The nanobody covered a surface of an Erwinia fimbrial protein made up of a short helix, a loop rich in serine and threonine, and the strand that follows, together with a few neighboring side chains. All structures and binding outcomes described here were predicted, and none came from measurement.

The target sequence was: MYRYIYFPAPEPIYRLYTEEFVVPVPVECRINNGTLINVPFGNVDSSLLTSSASTSPYHVERALSYKCNTSLSQDIKVVLAAAPAGFSDAVKTSNKDIGVVMLYKNQPVPPNGSYATTLVNGTGSDAVSFSVVKRGGTSPATGPFTGSGTLIISSL

The starting nanobody was: EVQLVESGGGLVQPGGSLRLSCAASGYSGGFPFMGWYRQAPGKGREFVAAINSGGDTEYADSVKGRFTISRDNSKNTVYLQMNSLRAEDTAVYYCAAARRGESATLYWGQGTQVTVSS

The predicted pose of the binder on its target:
Amino acid sequence: MYRYIYFPAPEPIYRLYTEEFVVPVPVECRINNGTLINVPFGNVDSSLLTSSASTSPYHVERALSYKCNTSLSQDIKVVLAAAPAGFSDAVKTSNKDIGVVMLYKNQPVPPNGSYATTLVNGTGSDAVSFSVVKRGGTSPATGPFTGSGTLIISSL
Amino acid sequence: EVQLVESGGGLVQPGGSLRLSCAASGYSGGFPFMGWYRQAPGKGREFVAAINSGGDTEYADSVKGRFTISRDNSKNTVYLQMNSLRAEDTAVYYCAAARRGESATLYWGQGTQVTVSS
């Protein structure tokens, strides 16, 4: 079972949703207790954007915590389910020339890509970051933008 | 608080060279982003070049091949080597830096004037 909480924002924001992973034995895992992870960027000046996440001036960090109702230790993967922007390994936003890149250990996680991590006694933690990028060679339109994605825990 | 101080601007003939410097102080955690922006009279501020702490770079198309960004992490200083300068490069050049954190925060220098005229 999983839960979405979506809030419209008046400013550029990326929303990261979480989803419970359920196996045939009733094991439940949650990311950040199943809460919505808001990633507001504040005022994003489109004239300041770069095309690569690694050199973006707009970069924010979020902690992830994983907790399952079991004491098993195991390797897992976390999948970023999201619509691709079509450039720079970015998630699509409401602005066709602006994307948001999630990074794990400073490496882009492309839309519908994943990273591997480890549970120890049914728990784990990671840090991820988010960068705002533009489609290369464009001057993105001004105004608010929004984007979203879902993190899904799965077995390797 | 974070402070950025630019230097190295001036008047130069077309085809000439300048080297800009920007020293950052007031934060010991380093800067994952440092970059240069410029603003010509009557125009908006535009991206010129960026460099991360690992040395990866990005350039605006208008300056590729002519400008080189570099940094010295031990001094928290970023440089812009500007070669083959043109009249359209005339602008105030601003240094920018960002630190890591849960919020996006950009810090700006006061700017240094670059004038390219014959």
């Amino acid at each position: 079972m999983y839960r979405y909480i979506y809030f419209p924002a008046p400013e550029p924001i990326y929303r990261l949703y979480t989803e419970e992973f359920v196996v045939p034995v009733p094991v439940e895992c949650r990311i950040n207790n199943g809460t919505l992870i808001n990633v507001p960027f504040g005022n994003v000046d489109s004239s300041l954007l770069t095309s690569s996440a690694s050199t973006s001036p707009y970069h924010v960090e979020r902690a992830l915590s994983y907790k399952c109702n079991t004491s098993l230790s195991q390797d897992i993967k976390v999948v970023l389910a999201a619509a691709p922007a079509g450039f720079s390994d970015a998630v699509k936003t409401s602005n066709k020339d602006i994307g948001v890149v999630m990074l794990y250990k400073n490496q882009p996680v492309p839309p519908n890509g994943s990273y591997a991590t480890t549970l120890v006694n049914g728990t784990g933690s990671d840090a991820v970051s988010f960068s705002v990028v533009k489609r290369g060679g464009t001057s993105p339109a001004t105004g608010p933008f929004t984007g979203s994605g879902t993190l899904i825990i799965s077995s390797l | 608080e974070v402070q950025l101080v630019e230097s190295g601007g001036g008047l130069v003939q077309p085809g000439g060279s300048l080297r800009l410097s920007c020293a950052a102080s007031g934060y010991s955690g380093g800067f994952p982003f440092m970059g240069w922006y410029r603003q010509a009279p009557g125009k908006g501020r535009e991206f010129v070049a960026a460099i991360n702490s690992g040395g990866d770079t990005e350039y605006a198309d208008s300056v590729k091949g002519r400008f080189t960004i570099s940094r010295d992490n031990s001094k928290n200083t970023v440089y812009l080597q500007m070669n083959s300068l043109r009249a359209e490069d005339t602008a105030v050049y601003y240094c920018a830096a960002a630190r890591r954190g849960e919020s996006a925060t950009l810090y700006w220098g006061q700017g240094t004037q670059v004038t390219v005229s014959s």

Residues were numbered sequentially along each chain, not by an antibody scheme. At the start, the binder's framework residues Y37, R45, F47 and W108 met target S47, L48 and T50. CDR1 and CDR2 lay against the loop from T50 to P57, while CDR3 followed the strand from Y58 to R62. Each trial mutated the baseline, the best design up to that point, and was compared with it.

The first trial, E58L in CDR2, was strongly disfavored by the calculation. The glutamate had rested against target T50, S51 and T55, hydrogen-bonding to the S51 and S52 backbone and the S51 and T55 side chains. The variant could not be placed reliably on the target, probably because a leucine side chain cannot make those bonds.

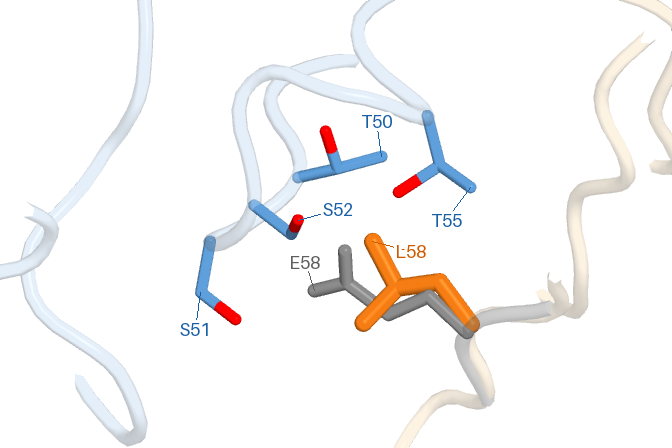
E58L is laid onto the earlier pose, with the old side chain gray, the new one orange, and target T50, S51, S52 and T55 blue. In every panel, a dashed line is a polar contact in that particular model; some don't hold up in repeat predictions, and the text doesn't count them.

Combining E58L with a CDR3 mutation, as E58L/G101K, gave a design expected to be a much weaker binder. G101 had shared a backbone hydrogen bond with target E61. No dependable pose emerged, and since E58L alone could account for that, the lysine's effect remained unknown.

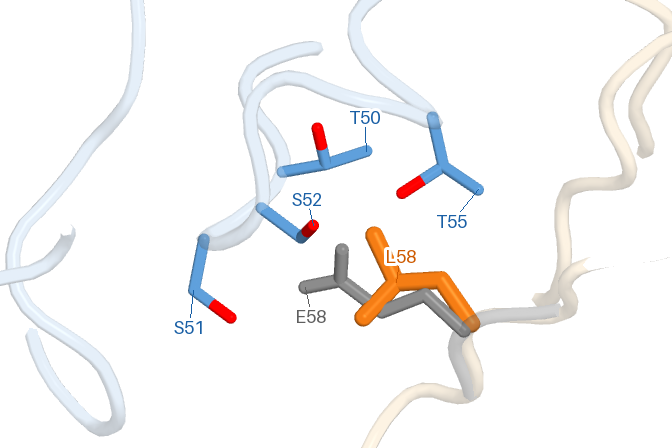
E58L from the double mutant is overlaid on the earlier pose beside target T50, S51, S52 and T55.

The calculation disfavored R100L in CDR3. The arginine had formed a salt bridge with target E61 and a hydrogen bond with N106, whereas leucine only grazed E61. Binder L106 also lost its packing against target Y58. This acidic, polar patch appeared to suit a positive side chain better than a hydrocarbon.

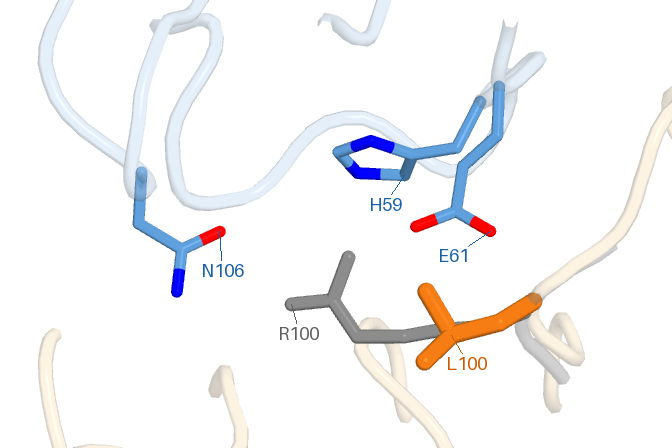
R100L is shown with target H59, E61 and N106.

N52D/G101V was expected to bind much more weakly. In CDR2, N52 had lain against target S54 and hydrogen-bonded to its backbone. Aspartate lacks asparagine's donor group, and branched valine might have strained the backbone pairing with target E61, but the pose was too uncertain to test either explanation.

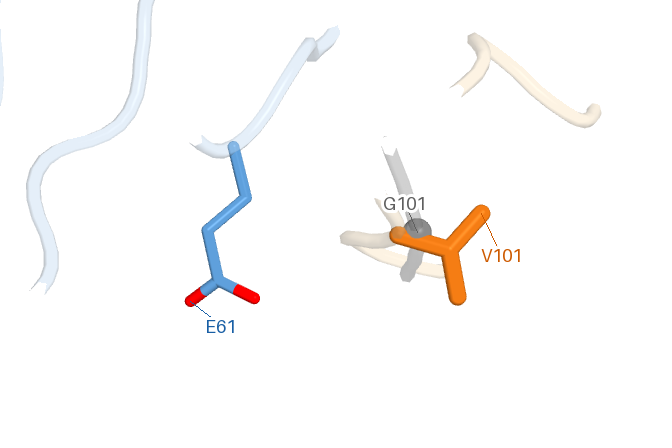
G101V is shown beside target E61.

G101P/A104P, both in CDR3, was heavily disfavored. G101 had paired with the target backbone at E61, and A104 had sat loosely near target F41, Y58, H59 and V60. Proline removes the backbone amide hydrogen and restricts loop shape, which may explain why no reliable complex was predicted.

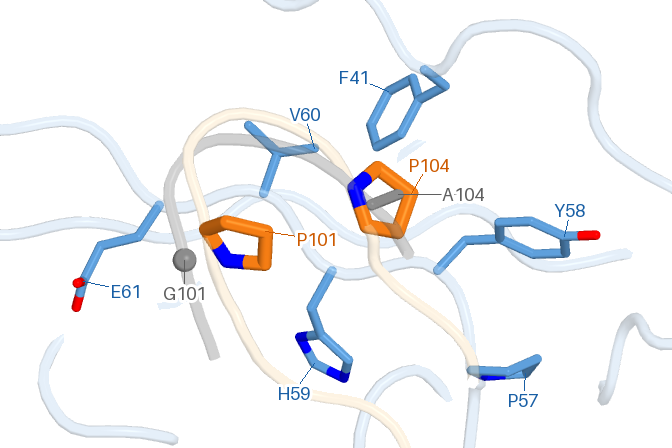
G101P/A104P is shown with target F41 and P57 through E61.

With A50E/L106I, a much weaker binder was again expected. A50 in CDR2 had skimmed target T50 and T55, while L106 in CDR3 had packed against target P57 and Y58. Glutamate may have crowded the loop, or isoleucine's branching may have fitted poorly, but the variant's placement was unresolved.

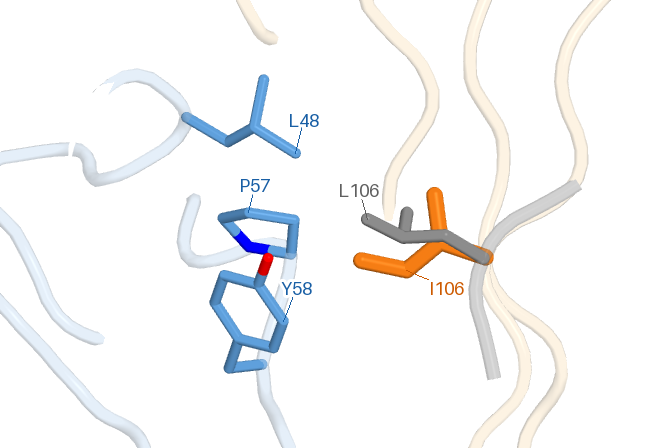
L106I is laid onto the earlier pose near target L48, P57 and Y58.

E102Y/A104V in CDR3 was favored by the calculation and became the baseline. Y102 kept the backbone hydrogen bond to target R62 and added packing against that residue. V104 packed against target F41 and Y58, aromatic residues that alanine had scarcely reached. Fuller contact plausibly explained the gain, although neither mutation was tested alone.

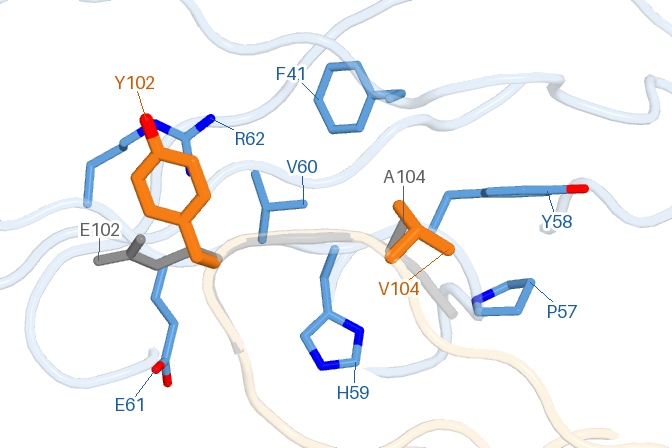
E102Y/A104V is shown with target F41 and P57 through R62.

The calculation strongly disfavored F33A/N52V. The F33 ring in CDR1 had covered target T55, S56 and P57, whereas alanine only brushed S54 and T55. V52 packed against target S54 and T55 but lacked the asparagine's hydrogen bond. New packing of binder R45 on target L48, and of binder R100 on target H59, apparently did not offset these losses.

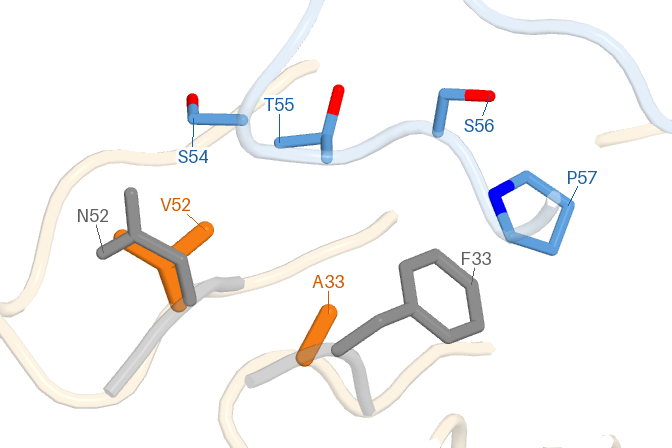
F33A/N52V is shown with target S54, T55, S56 and P57.

Y102R/V104P was expected to be a far weaker binder, and it yielded no trustworthy pose. It replaced the tyrosine lying against target R62 with a like charge and removed the valine that met target F41 and Y58. Repulsion, lost packing or a constrained loop could each have contributed.

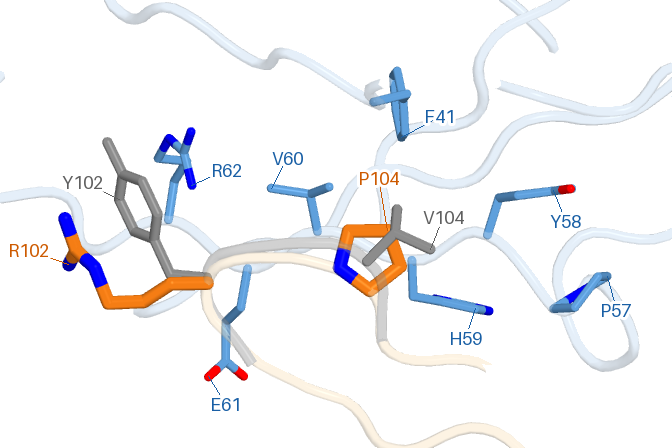
Y102R/V104P is shown with target F41 and P57 through R62.

F33Q/I51D was also strongly disfavored. Glutamine replaced the ring spanning target T55 to P57, and aspartate replaced a CDR2 residue only marginally in contact with target T55. That isoleucine usually points into a nanobody's core, so a charge might have disturbed the fold, though no reliable pose was available to show this.

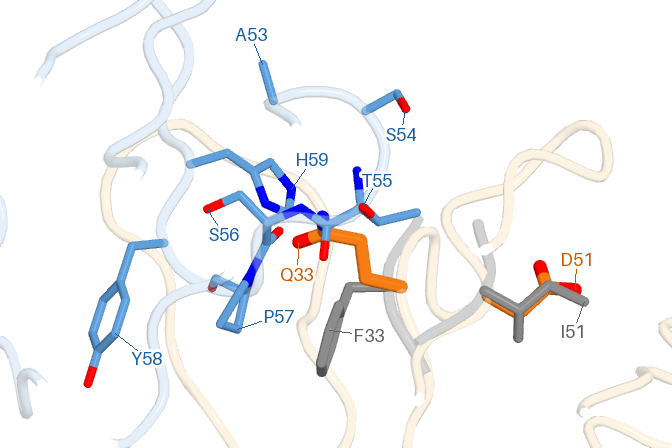
F33Q/I51D is overlaid on the earlier pose along target A53 through H59.

D56P in CDR2 was neither favored nor disfavored, and it was not retained. Both aspartate and proline made only glancing contact with target S54 and T55, so there seemed to be little to lose in this baseline.

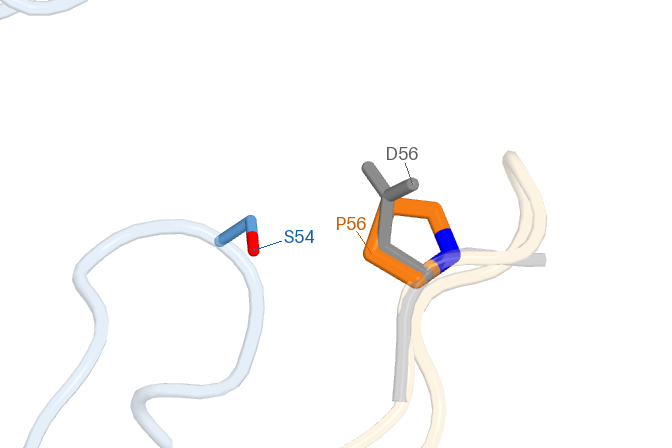
D56P is shown beside target S54.

L106A produced a design expected to bind much more weakly. Without leucine against target P57 and Y58, the nanobody shifted, and A106 met target L48. Binder Y37 moved its contacts from target L48 to S47, F33 lost target S56, and R100 gained target P57. The leucine's bulk therefore seemed to hold the wider interface in register.

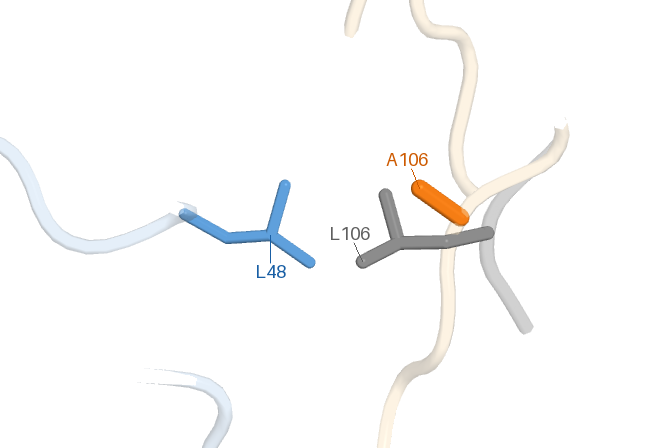
L106A is shown near target L48, with the old binder laid onto the new pose.

N52S/S53D in CDR2 was expected to be a stronger binder and was carried forward. S52 still packed against target S54 but lost the hydrogen bond to its backbone, and position 53 had no persistent target contact before or after. The unchanged binder D56, however, now packed against S54 and hydrogen-bonded to it. The benefit may thus have come indirectly, through a resettling of CDR2.

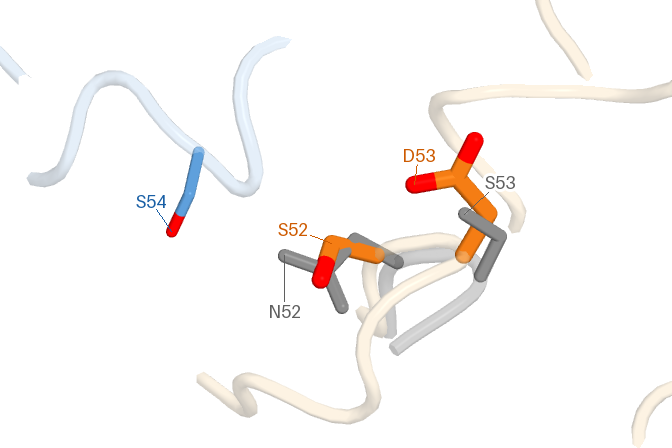
N52S/S53D is shown with target S54.

Y102H left predicted binding about the same, and the baseline kept tyrosine. Histidine preserved the packing and backbone hydrogen bond with target R62 and added a side-chain hydrogen bond, which brought no evident advantage.

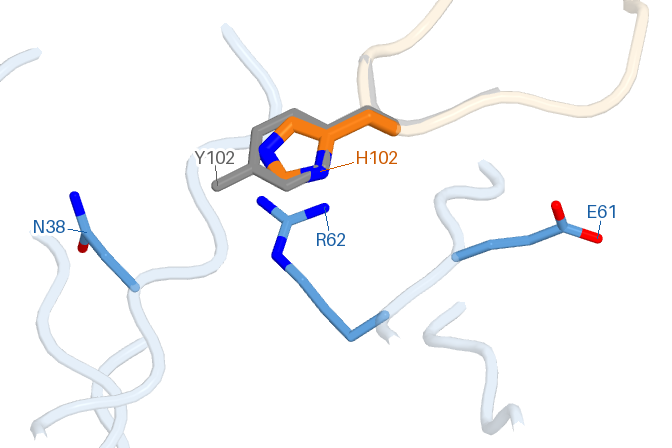
Y102H is shown with target N38, E61 and R62.

For G101A/Y102S, the calculation likewise showed no clear preference, and the baseline stood. Alanine maintained the backbone pairing with target E61. Serine gave up packing against target R62 but kept the backbone hydrogen bond, suggesting that a ring at position 102 was dispensable.

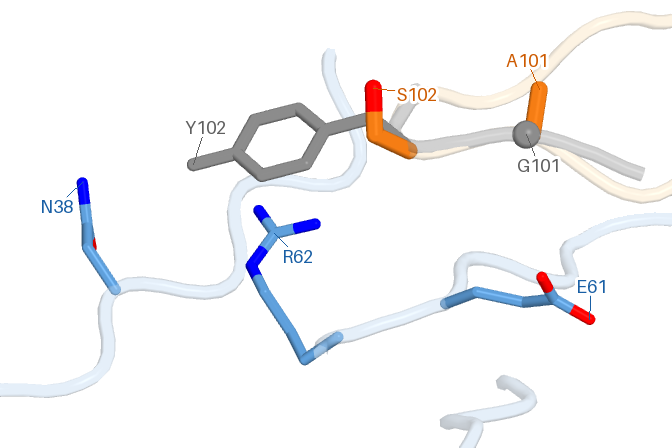
G101A/Y102S is shown with target N38, E61 and R62.

P32R in CDR1 was favored by the calculation and entered the baseline. Proline had hardly reached target S54 and H59. Arginine packed against both and hydrogen-bonded to the target backbone at A53, S54 and S56, as well as to the H59 and S131 side chains. Its length and donor-rich tip seemed well suited to a loop offering backbone carbonyls.

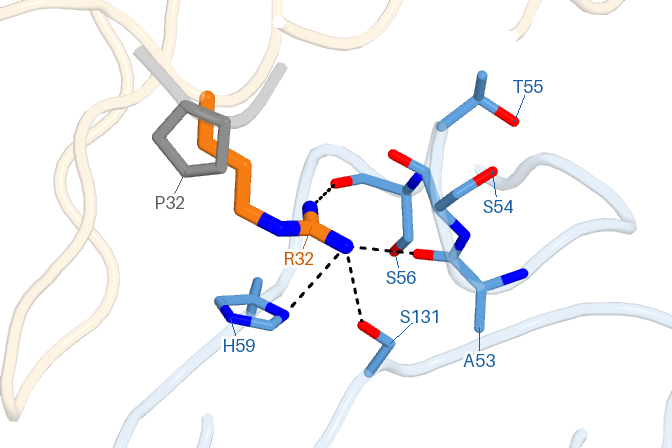
P32R is shown with target A53 through S56, H59 and S131.

D56T/G101R was expected to be a much weaker binder and was discarded. Threonine lost the hydrogen bond and packing that D56 had acquired with target S54. R101 made no lasting contact, forfeiting the backbone bond to target E61. Binder R100 also stopped packing against E61, and R32 exchanged its bonds to the target backbone at A53 and S54 for bonding at P57. Contacts were lost at both mutated sites, so the decline could not be assigned to either alone.

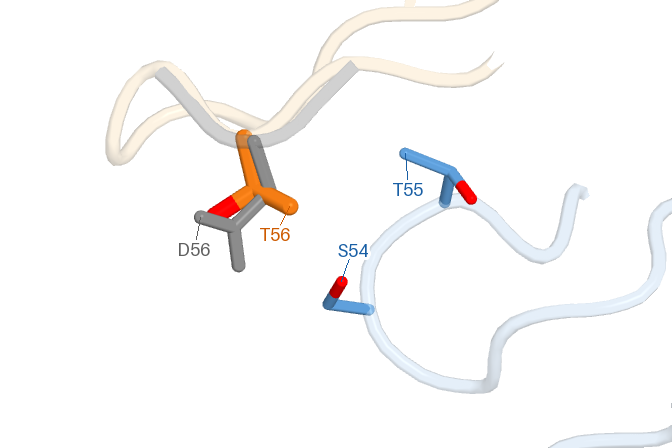
D56T is shown with target S54 and T55.

The best design overall carried P32R/N52S/S53D/E102Y/A104V. Its interface was predicted with confidence, and it was expected to be a much stronger binder than the starting nanobody.

Its sequence was: EVQLVESGGGLVQPGGSLRLSCAASGYSGGFRFMGWYRQAPGKGREFVAAISDGGDTEYADSVKGRFTISRDNSKNTVYLQMNSLRAEDTAVYYCAAARRGYSVTLYWGQGTQVTVSS

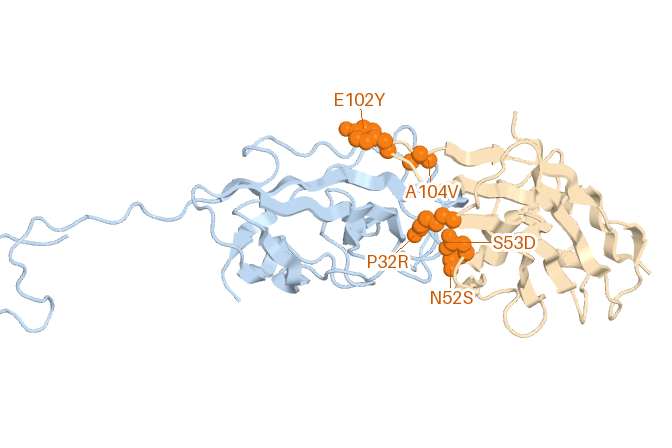
The whole final complex is shown with the target pale blue, the binder pale orange, and side chains that differ from the start as orange spheres.

Taken together, the predictions favored a binder that met the target's polar loop with hydrogen-bonding side chains, above all glutamate at binder position 58 and arginine at 32, supported by D56 in the presence of S52 and D53. They favored hydrophobic bulk against target P57, Y58 and F41, supplied by L106 and, on the evidence of paired mutations, F33 and V104. Along the strand, they preferred arginine at 100 near target E61 and accepted glycine or alanine at 101, while position 102 tolerated tyrosine, histidine or serine with its backbone bond to target R62 intact. The framework aromatics Y37, F47 and W108 covered target L48 and T50 but were never varied. The clearest changes to avoid were leucine at 58 or 100 and truncation of L106. Larger residues at 101, proline at 101 or 104, loss of the F33 ring, and acidic residues at 50 to 52 also warranted caution, although these were disfavored only in combination with other mutations.